# Study guide: what an actinobacterial NIPSNAP domain asks of an antibody

The target is a NIPSNAP domain-containing protein from Actinomycetes, possibly one domain of a longer chain. The binder is an antibody Fv, a heavy-chain and a light-chain variable domain. Residues are numbered sequentially along each chain.

Target: MFYEIRRYRTWPGMRDEWVEYMEGTVIPYMTGHGMAVVASLIDAEDPDGYLTMRRFASEAQHERVYAAVYETDRWKNEIYPMVEKLLDLDAVTVTRAAPTPHSPQP

Starting design: VH: QVQLQQSGPEVVKPGASVKMSCKASGYTDDPSIDHWVRQKPGQGLDWIGYIIPGNDLTDYDEKFKGKATLTSDTSTSTAYMELSSLRSEDTAVYYCARELLTDNPDVLNMYWGQGTLVTVSS VL: DIVMTQSPDSLAVSLGERVTMNCKSSQSLQSRSSKKNFLAWYQQKPGQSPKLLIYWASTRDSGVPDRFSGSGSGTDFTLTISSVQAEDVAVYYCQQFLDDFTFGGGTKLEIK

Computed backbone of the complex, before any changes:
Amino acid sequence: MFYEIRRYRTWPGMRDEWVEYMEGTVIPYMTGHGMAVVASLIDAEDPDGYLTMRRFASEAQHERVYAAVYETDRWKNEIYPMVEKLLDLDAVTVTRAAPTPHSPQP
Amino acid sequence: QVQLQQSGPEVVKPGASVKMSCKASGYTDDPSIDHWVRQKPGQGLDWIGYIIPGNDLTDYDEKFKGKATLTSDTSTSTAYMELSSLRSEDTAVYYCARELLTDNPDVLNMYWGQGTLVTVSS
Amino acid sequence: DIVMTQSPDSLAVSLGERVTMNCKSSQSLQSRSSKKNFLAWYQQKPGQSPKLLIYWASTRDSGVPDRFSGSGSGTDFTLTISSVQAEDVAVYYCQQFLDDFTFGGGTKLEIK
């Protein structure tokens, strides 16, 4: 089991719209394809900062879920254009993490 | 190593429902996707849908929405499919197939049950 | 939404001949990140469950004879049997597993 901690930056002034789109469209789409999205957070100090966290049970599950989410016509033609409009995609960072033995399950 | 044992054949009348099972042995703690597939006599393979055990996420091919219901019982390593409002054209062999999602993404771990024959006749 | 199209519908060949059958998908099966093609080939003999032969377009499953090979990428895929044996009489299905779990219509192999 491992996690991906994803930090995004929105274009200036776009964070409220991004959160609405992320929570109303992107997260339901991702969870509908088997992704465990376990956090949706805004950065308390950076007004353009957003964080999300995903949980994966295995590498094969991660690959299967990523194919199911990102390789569809809906992602390519509907969702990604909106993501590109709202996020600075050059500012995305991804940290892979393993849980500690007694980590609370987020 | 994983073996899937499906429930025995069913003979039913039009309008009935059936619930069939697919029990895994040699099970590991790896996550899985459990698929169901129909094969009418002399025809090809039709994907019905899948269920992800534990979180019960399901997805169905459009023509099986409202017809098939997928459930699972992780305590017994058993997947279930219920078919409702059966008609003669639903006569087919129904397979379960388990995709194990291990930490080695380069190996496809796919296991098939023996199939359950459902015959719908008056 | 991915439609899988196989050709030909059937083949009749002599023992020892080379056989090629084709599979096309309505959209690319290649993952952009892993470059893997989410395409499998199955063999089904009468009265039996489907048997996995090839996955990731070209990787033979354990115990599958060397005469079976898969090739292709993106939308166009080929299964080749280099020297057909009597036990190879079956229907062969391609299957995508990128999004759902959908099959081609099958290619029936017979010995003439």
């Amino acid at each position: 089991m491992f996690y991906e901690i994803r930090r995004y930056r929105t274009w200036p002034g776009m964070r409220d719209e991004w959160v609405e789109y992320m929570e109303g469209t992107v997260i339901p789409y991702m969870t509908g394809h088997g992704m465990a999205v376990v956090a949706s957070l805004i950065d308390a100090e950076d007004p353009d900062g957003y964080l999300t966290m995903r949980r994966f049970a295995s590498e094969a599950q991660h690959e299967r879920v990523y194919a199911a989410v990102y390789e569809t016509d809906r992602w390519k033609n509907e969702i990604y254009p909106m993501v590109e409009k709202l996020l600075d995609l050059d500012a995305v960072t991804v940290t892979r993490a393993a849980p500690t033995p007694h980590s609370p399950q987020p | 190593q994983v073996q899937l044992q499906q429930s025995g054949p069913e003979v039913v009348k039009p309008g009935a429902s059936v619930k069939m099972s697919c029990k895994a042995s040699g099970y590991t703690d790896d996550p899985s996707i459990d698929h169901w597939v129909r094969q009418k006599p002399g025809q090809g393979l039709d994907w019905i849908g899948y269920i992800i055990p534990g979180n019960d996420l399901t997805d169905y091919d459009e023509k099986f929405k409202g017809k098939a219901t997928l459930t699972s019982d992780t305590s017994t390593s058993t997947a279930y499919m219920e078919l409702s409002s059966l008609r003669s054209e639903d006569t087919a062999v129904y397979y379960c197939a388990r995709e194990l999602l291990t930490d080695n993404p380069d190996v496809l771990n796919m296991y098939w049950g023996q199939g359950t024959l459902v015959t719908v006749s008056s | 939404d991915i439609v899988m199209t196989q050709s030909p519908d059937s083949l009749a060949v002599s023992l020892g001949e080379r056989v090629t059958m084709n599979c096309k998908s309505s959209q690319s099966l290649q993952s952009r990140s892993s470059k893997k093609n989410f395409l499998a080939w199955y063999q089904q003999k009468p009265g039996q469950s489907p048997k996995l032969l090839i996955y990731w377009a070209s990787t033979r499953d354990s115990g599958v004879p060397d005469r079976f090979s898969g090739s292709g990428s993106g939308t166009d895929f080929t299964l080749t049997i280099s020297s057909v044996q009597a036990e190879d009489v079956a229907v062969y299905y391609c299957q995508q597993f990128l999004d759902d779990f959908t099959f081609g219509g099958g290619t029936k192999l017979e010995i003439k």

All the structures and outcomes below are computed predictions; no experiment has confirmed them.

In the starting model, both chains sit on the target's helices and a nearby loop. Heavy-chain CDR-H3 covers target residues S58 to Q61: L101 and P105 make nonpolar contacts, the backbones of L101 and T102 hydrogen-bond to the target, and the D103 side chain bonds to the backbone of target E59. Heavy-chain E99 forms a salt bridge with target R64. Heavy-chain P31 and L57 touch target A57 and G32.

On the light chain, CDR-L1 supplies two more salt bridges, R32 with target E71 and K36 with target E63. S34 hydrogen-bonds to target E63, and F38 lies against target E63 and A67. In CDR-L3, the F97 backbone bonds to target R64 and L98 rests on target E71.

Each variant is compared with the parent, the best design so far. Try to guess each answer before reading it.

## 1. Heavy-chain L101->F

Q: Is this binder worse than the parent after heavy-chain L101->F, a mutation in CDR-H3?

A: Yes, it is predicted to bind far worse, so the parent is unchanged. In the parent, L101 rests on target A60 and Q61, and its backbone hydrogen-bonds to target S58. The model gives no reliable placement for F101, so its new contacts can't be read. Phenylalanine is also nonpolar but larger, and the extra bulk may not fit here.

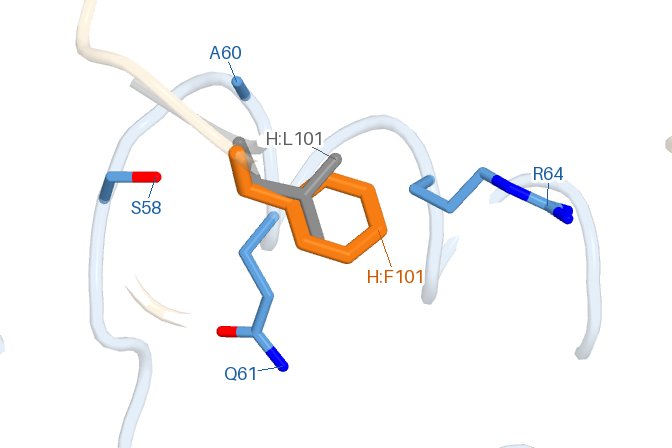
Close-up of heavy-chain L101->F, with the old side chain in gray, the new one in orange and target S58, A60, Q61 and R64 in blue. Only one of the repeated predictions is pictured each time, with dashes for its possible hydrogen bonds; the text follows the consensus of the predictions, so the two can differ.

## 2. Light-chain D100->I

Q: Tag the light-chain D100->I variant, mutated in CDR-L3, as better, worse or tie.

A: Worse, by a large predicted margin; the parent stays. D100 has no steady contact with the target, and I100 is not placed with confidence. The mutation trades a negative charge for a nonpolar side chain, but the contacts don't explain why that costs so much.

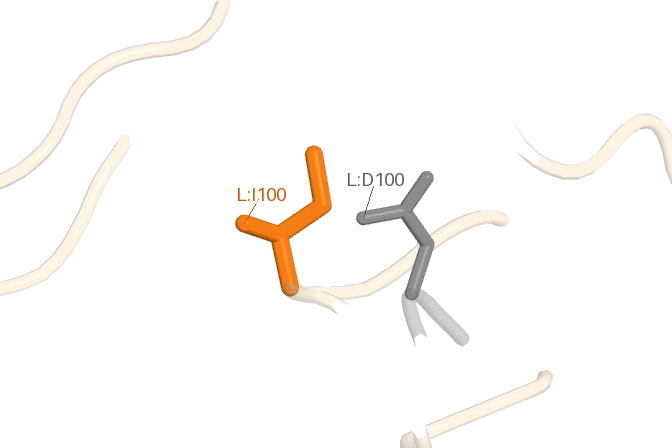
Close-up of light-chain D100->I, where no target residue is close enough to be drawn.

## 3. Heavy-chain D103->G

Q: Does heavy-chain D103->G, in CDR-H3, leave the predicted affinity intact?

A: No, predicted affinity drops sharply, and the parent is kept. The D103 side chain sits against target S58 and hydrogen-bonds to the backbone of target E59. Glycine has no side chain to do either, which probably contributes to the loss. The model is unsure where the glycine itself ends up.

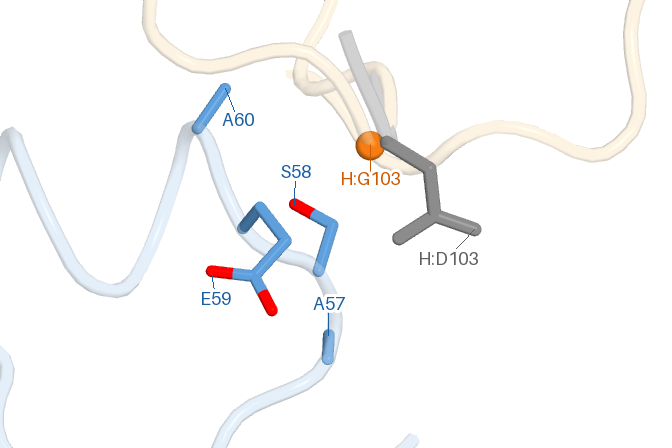
Close-up of heavy-chain D103->G, laid onto the earlier design's pose, with target A57, S58, E59 and A60.

## 4. Heavy-chain P105->F with light-chain S31->Q

Q: Is the binder worse than the parent after two mutations together, heavy-chain P105->F in CDR-H3 and light-chain S31->Q in CDR-L1?

A: Yes, much worse by prediction, so neither mutation is carried forward. P105 rests on target E59 and A60, while S31 only grazes target E71. Neither replacement has a dependable position in the model. Both are larger than the residues they replace, so crowding is a possible reason, but the pair can't show which mutation does the harm.

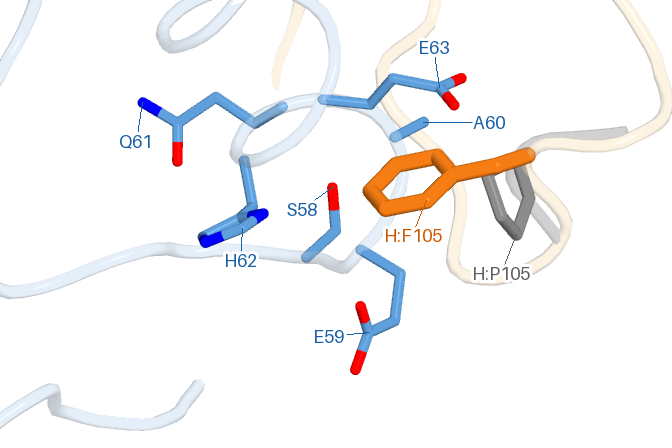
Close-up of heavy-chain P105->F, laid onto the earlier design's pose, with target S58, E59, A60, Q61, H62 and E63.

## 5. Light-chain D99->E

Q: Tag the light-chain D99->E variant, mutated in CDR-L3, as better, worse or tie.

A: Worse, and the predicted loss is large; the parent holds. D99 makes only slight contact with target H33, R64 and A68. Glutamate keeps the negative charge but is longer, so the added length may be what this spot tolerates poorly. With E99 left unresolved, that remains a guess.

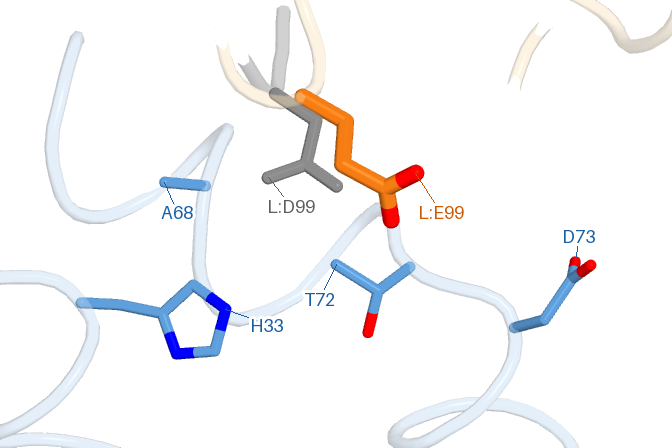
Close-up of light-chain D99->E, laid onto the earlier design's pose, with target H33, A68, T72 and D73.

## 6. Heavy-chain T102->Q

Q: Does heavy-chain T102->Q, in CDR-H3, leave the predicted affinity intact?

A: No, predicted affinity falls, though less steeply than in the variants so far. The parent stays. T102 works through its backbone, which hydrogen-bonds to target S58 and to the backbone of target A60. Glutamine could in principle keep those bonds, but its longer side chain may disturb the loop that makes them. The model does not place Q102 firmly enough to check.

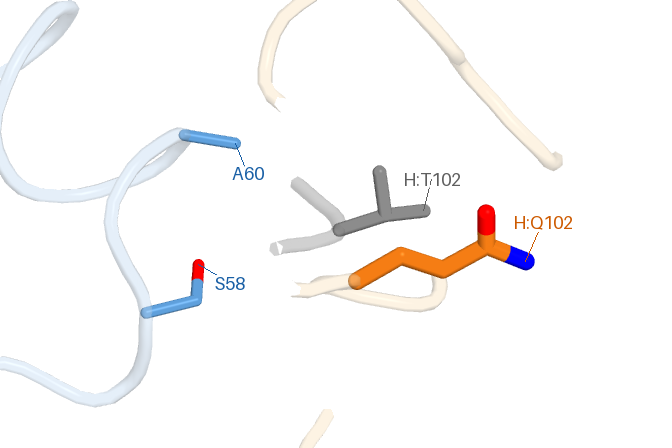
Close-up of heavy-chain T102->Q, with target S58 and A60.

## 7. Heavy-chain T102->Y

Q: Is this binder worse than the parent after heavy-chain T102->Y, at the same CDR-H3 position?

A: Yes, it is predicted to bind far worse, and the parent is unchanged. The same two backbone bonds, to target S58 and A60, are at stake. Tyrosine is bulkier still than glutamine, so both results fit the idea that a small residue suits this position. Y102 has no trustworthy position of its own.

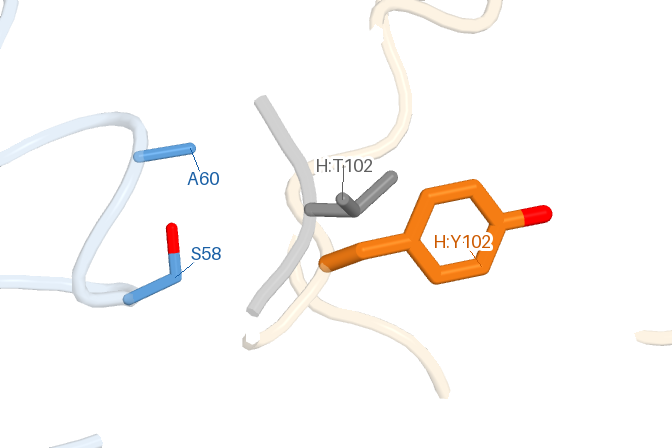
Close-up of heavy-chain T102->Y, with target S58 and A60.

## 8. Light-chain F97->Y

Q: Tag the light-chain F97->Y variant, mutated in CDR-L3, as better, worse or tie.

A: Worse, again by a wide predicted margin; the parent remains. F97 hydrogen-bonds to target R64 through its backbone, which tyrosine also has. The mutation adds just one hydroxyl group to the ring. The listed contacts don't account for so large a loss, and Y97 is poorly defined in the model.

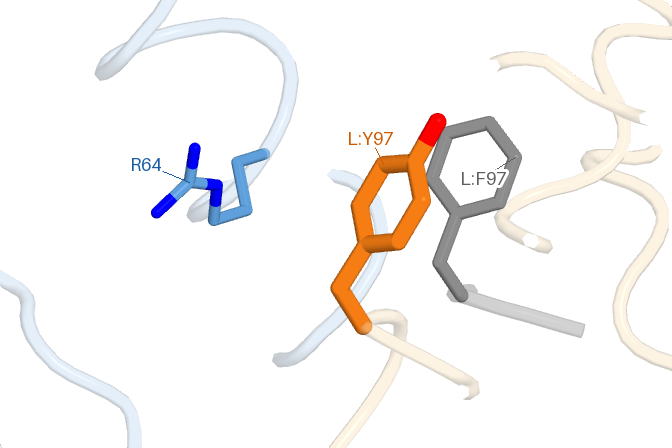
Close-up of light-chain F97->Y, with target R64.

## 9. Light-chain S31->P

Q: Does light-chain S31->P, in CDR-L1, leave the predicted affinity intact?

A: No, predicted affinity drops heavily, so the parent is retained. S31 makes only a faint contact with target E71, so little direct contact is at risk. Proline is rigid and may force CDR-L1 out of shape, a loop that also carries the salt-bridging R32 and K36. The model leaves P31 unsettled.

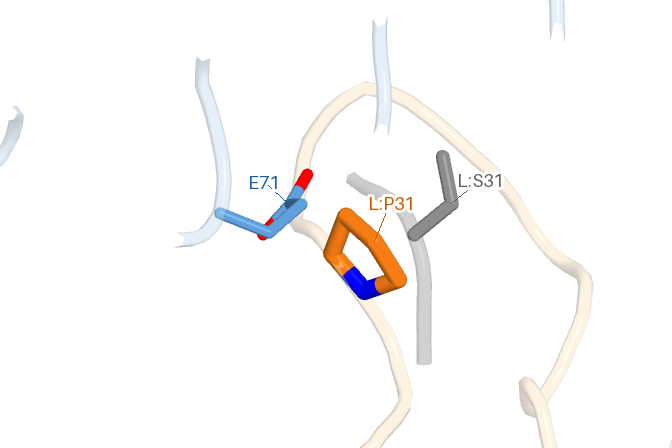
Close-up of light-chain S31->P, laid onto the earlier design's pose, with target E71.

## 10. Light-chain S33->H

Q: Is this binder worse than the parent after light-chain S33->H, in CDR-L1?

A: No, it is predicted to bind better, and it becomes the new parent. S33 has no steady contact with the target, whereas H33 lies against target Y66. A likely reason is that the larger, aromatic histidine reaches an aromatic neighbor that serine leaves untouched.

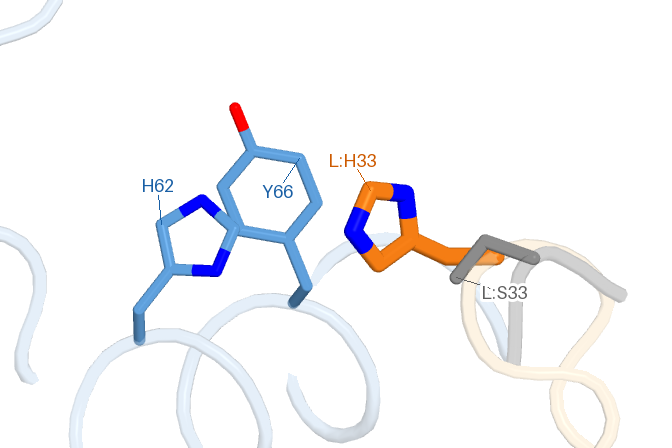
Close-up of light-chain S33->H, with target H62 and Y66.

## 11. Heavy-chain L101->I

Q: Tag the heavy-chain L101->I variant, mutated in CDR-H3 and built on the parent with light-chain H33, as better, worse or tie.

A: Worse, with a large predicted loss; the H33 parent stays. L101 still touches target A60 and Q61, with its backbone bonded to target S58. Isoleucine is just as nonpolar and about the same size, so side-chain shape may matter here. I101 can't be placed with confidence, so the cause stays open.

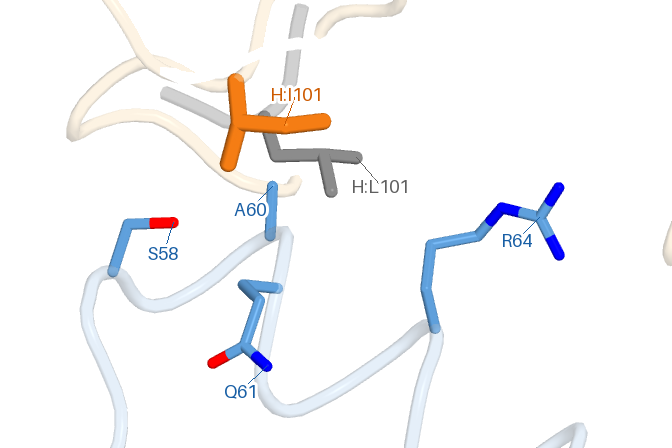
Close-up of heavy-chain L101->I, laid onto the earlier design's pose, with target S58, A60, Q61 and R64.

## 12. Heavy-chain L101->F with light-chain F38->W

Q: Does combining heavy-chain L101->F in CDR-H3 with light-chain F38->W in CDR-L1 leave the predicted affinity intact?

A: No, predicted affinity rises by a large margin, and both mutations join the parent. F101 now rests on target Q61 and R64. W38 keeps the contacts F38 had with target E63 and A67 and adds R64. Elsewhere, light-chain Q27 and L98 gain hydrogen bonds to target E71 and R64, and S31 touches target A67. The cost is the contacts of heavy-chain D103 and the bond from T102 to target A60.

Larger aromatic surface around target R64 is a plausible reason for the gain. L101->F fails alone in the starting design, but this parent also carries H33, and F38->W is never tried alone. The credit therefore can't be divided.

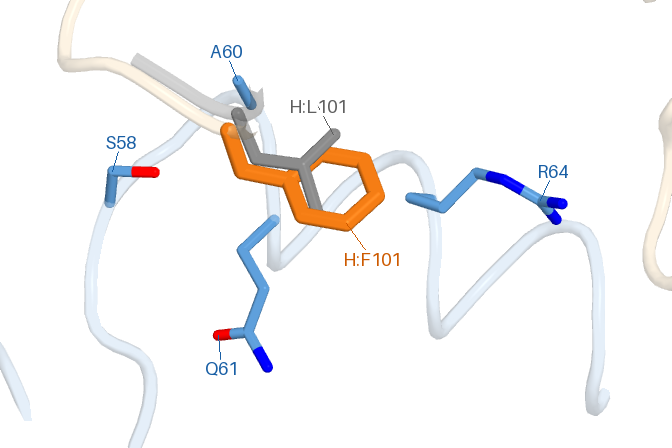
Close-up of heavy-chain L101->F in the paired variant, with target S58, A60, Q61 and R64.

## 13. Light-chain D99->I

Q: Is this binder worse than the parent after light-chain D99->I, in CDR-L3?

A: No, it is predicted to bind better, and I99 is carried forward. In this parent, D99 touches target A68 and its backbone hydrogen-bonds to target R64. I99 gives those up and lies against target E71 and T72. Removing a negative charge near the acidic E71 may help.

Other contacts shift too. Heavy-chain I33 reaches target R64 and L57 reaches target H33, while heavy-chain E99 loses its packing against R64 and light-chain S31 leaves A67.

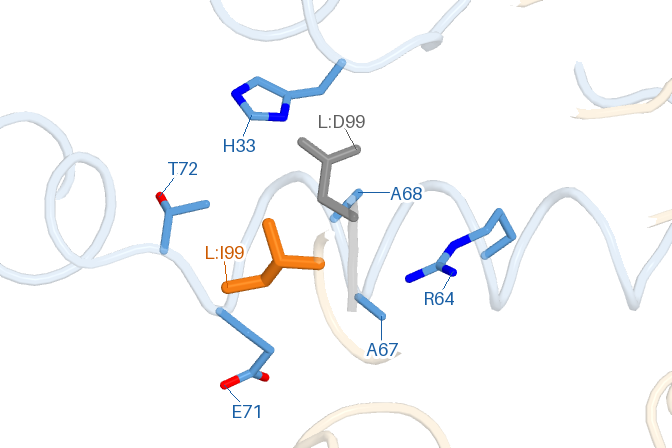
Close-up of light-chain D99->I, with target H33, R64, A67, A68, E71 and T72.

## 14. Heavy-chain P105->N with light-chain H33->S

Q: Tag the variant that combines heavy-chain P105->N in CDR-H3 with light-chain H33->S in CDR-L1 as better, worse or tie.

A: Worse, by a large predicted margin, so the parent keeps P105 and H33. P105 sits on target E59 and A60, and H33 on target H62 and Y66. Asparagine is more polar than proline, and serine is too small to replace histidine's ring, so lost contact on both sides is a reasonable inference. Neither new residue is placed reliably, and the two effects can't be separated.

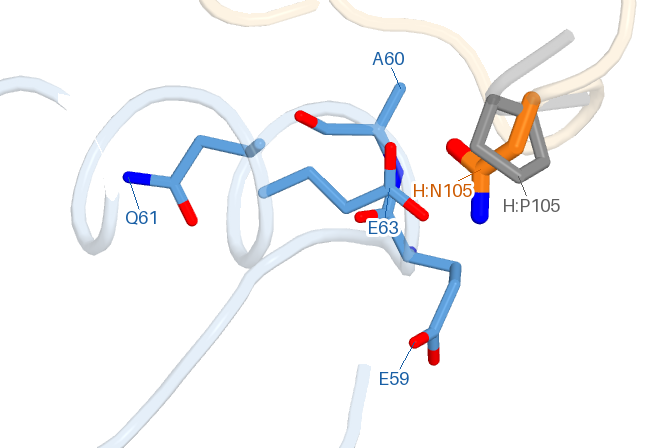
Close-up of heavy-chain P105->N, laid onto the earlier design's pose, with target E59, A60, Q61 and E63.

## 15. Light-chain S31->H

Q: Does light-chain S31->H, in CDR-L1, leave the predicted affinity intact?

A: No, predicted affinity drops sharply, and the parent stands. S31 lightly touches target A67 and E71. Histidine is much larger, and there may be no room for it at this position. H31 has no dependable pose to confirm that.

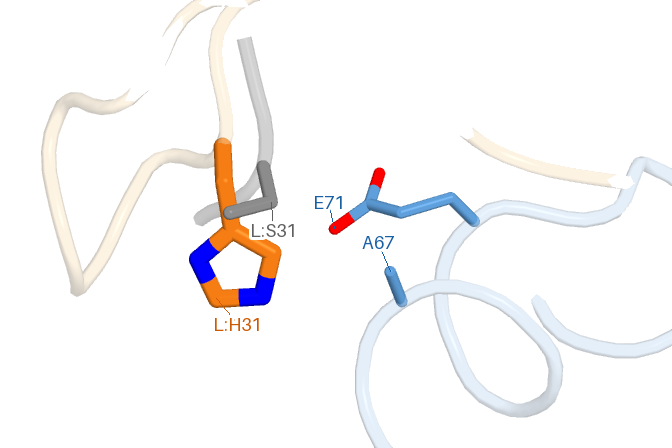
Close-up of light-chain S31->H, laid onto the earlier design's pose, with target A67 and E71.

## The best design

The overall best is the variant from section 13. It carries heavy-chain L101->F and light-chain S33->H, F38->W and D99->I, and is predicted to bind far better than the starting design. The model is confident about its interface.

Final design: VH: QVQLQQSGPEVVKPGASVKMSCKASGYTDDPSIDHWVRQKPGQGLDWIGYIIPGNDLTDYDEKFKGKATLTSDTSTSTAYMELSSLRSEDTAVYYCARELFTDNPDVLNMYWGQGTLVTVSS VL: DIVMTQSPDSLAVSLGERVTMNCKSSQSLQSRHSKKNWLAWYQQKPGQSPKLLIYWASTRDSGVPDRFSGSGSGTDFTLTISSVQAEDVAVYYCQQFLIDFTFGGGTKLEIK

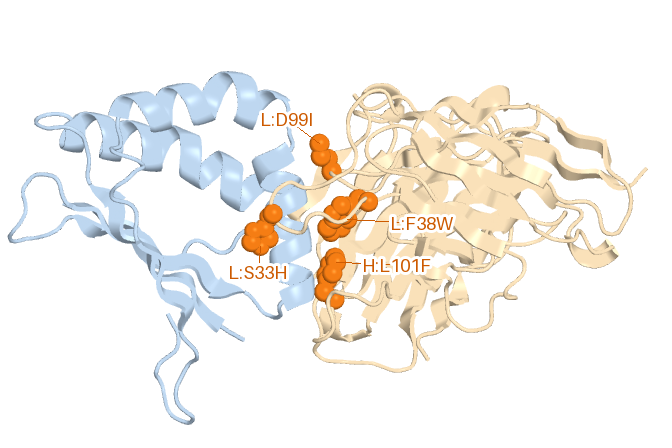
The whole final complex, with the target in pale blue, the binder in pale orange and the side chains that differ from the start as orange spheres.

## What this target wants from a binder

The predictions favor nonpolar and aromatic side chains around target R64, with charged partners at the edges. In the final model, heavy-chain F101 and light-chain W38 both rest on R64, and heavy-chain E99 forms a salt bridge with it. F101 is favored only in company: the same mutation alone in the starting design is predicted to be far worse. Light-chain R32 and K36 pair with target E71 and E63, so positive charge suits those two positions, though neither is mutated here.

At light-chain 33, histidine is favored over serine for its contact with target Y66 and later H62. At light-chain 99, isoleucine is favored in the later parent, while glutamate is strongly disfavored in the starting design.

Small residues look safest at heavy-chain T102 and light-chain S31. Every larger replacement there does worse, although S31->Q is tested only in a pair. Proline at heavy-chain 105 is worth keeping, with the same caution, since both of its replacements come with a second mutation.

Light-chain F97 and D100 are also best left alone, though the contacts don't say why. Heavy-chain D103 is less clear: glycine is costly in the starting design, yet the paired variant in section 12 improves even as D103 loses its contacts.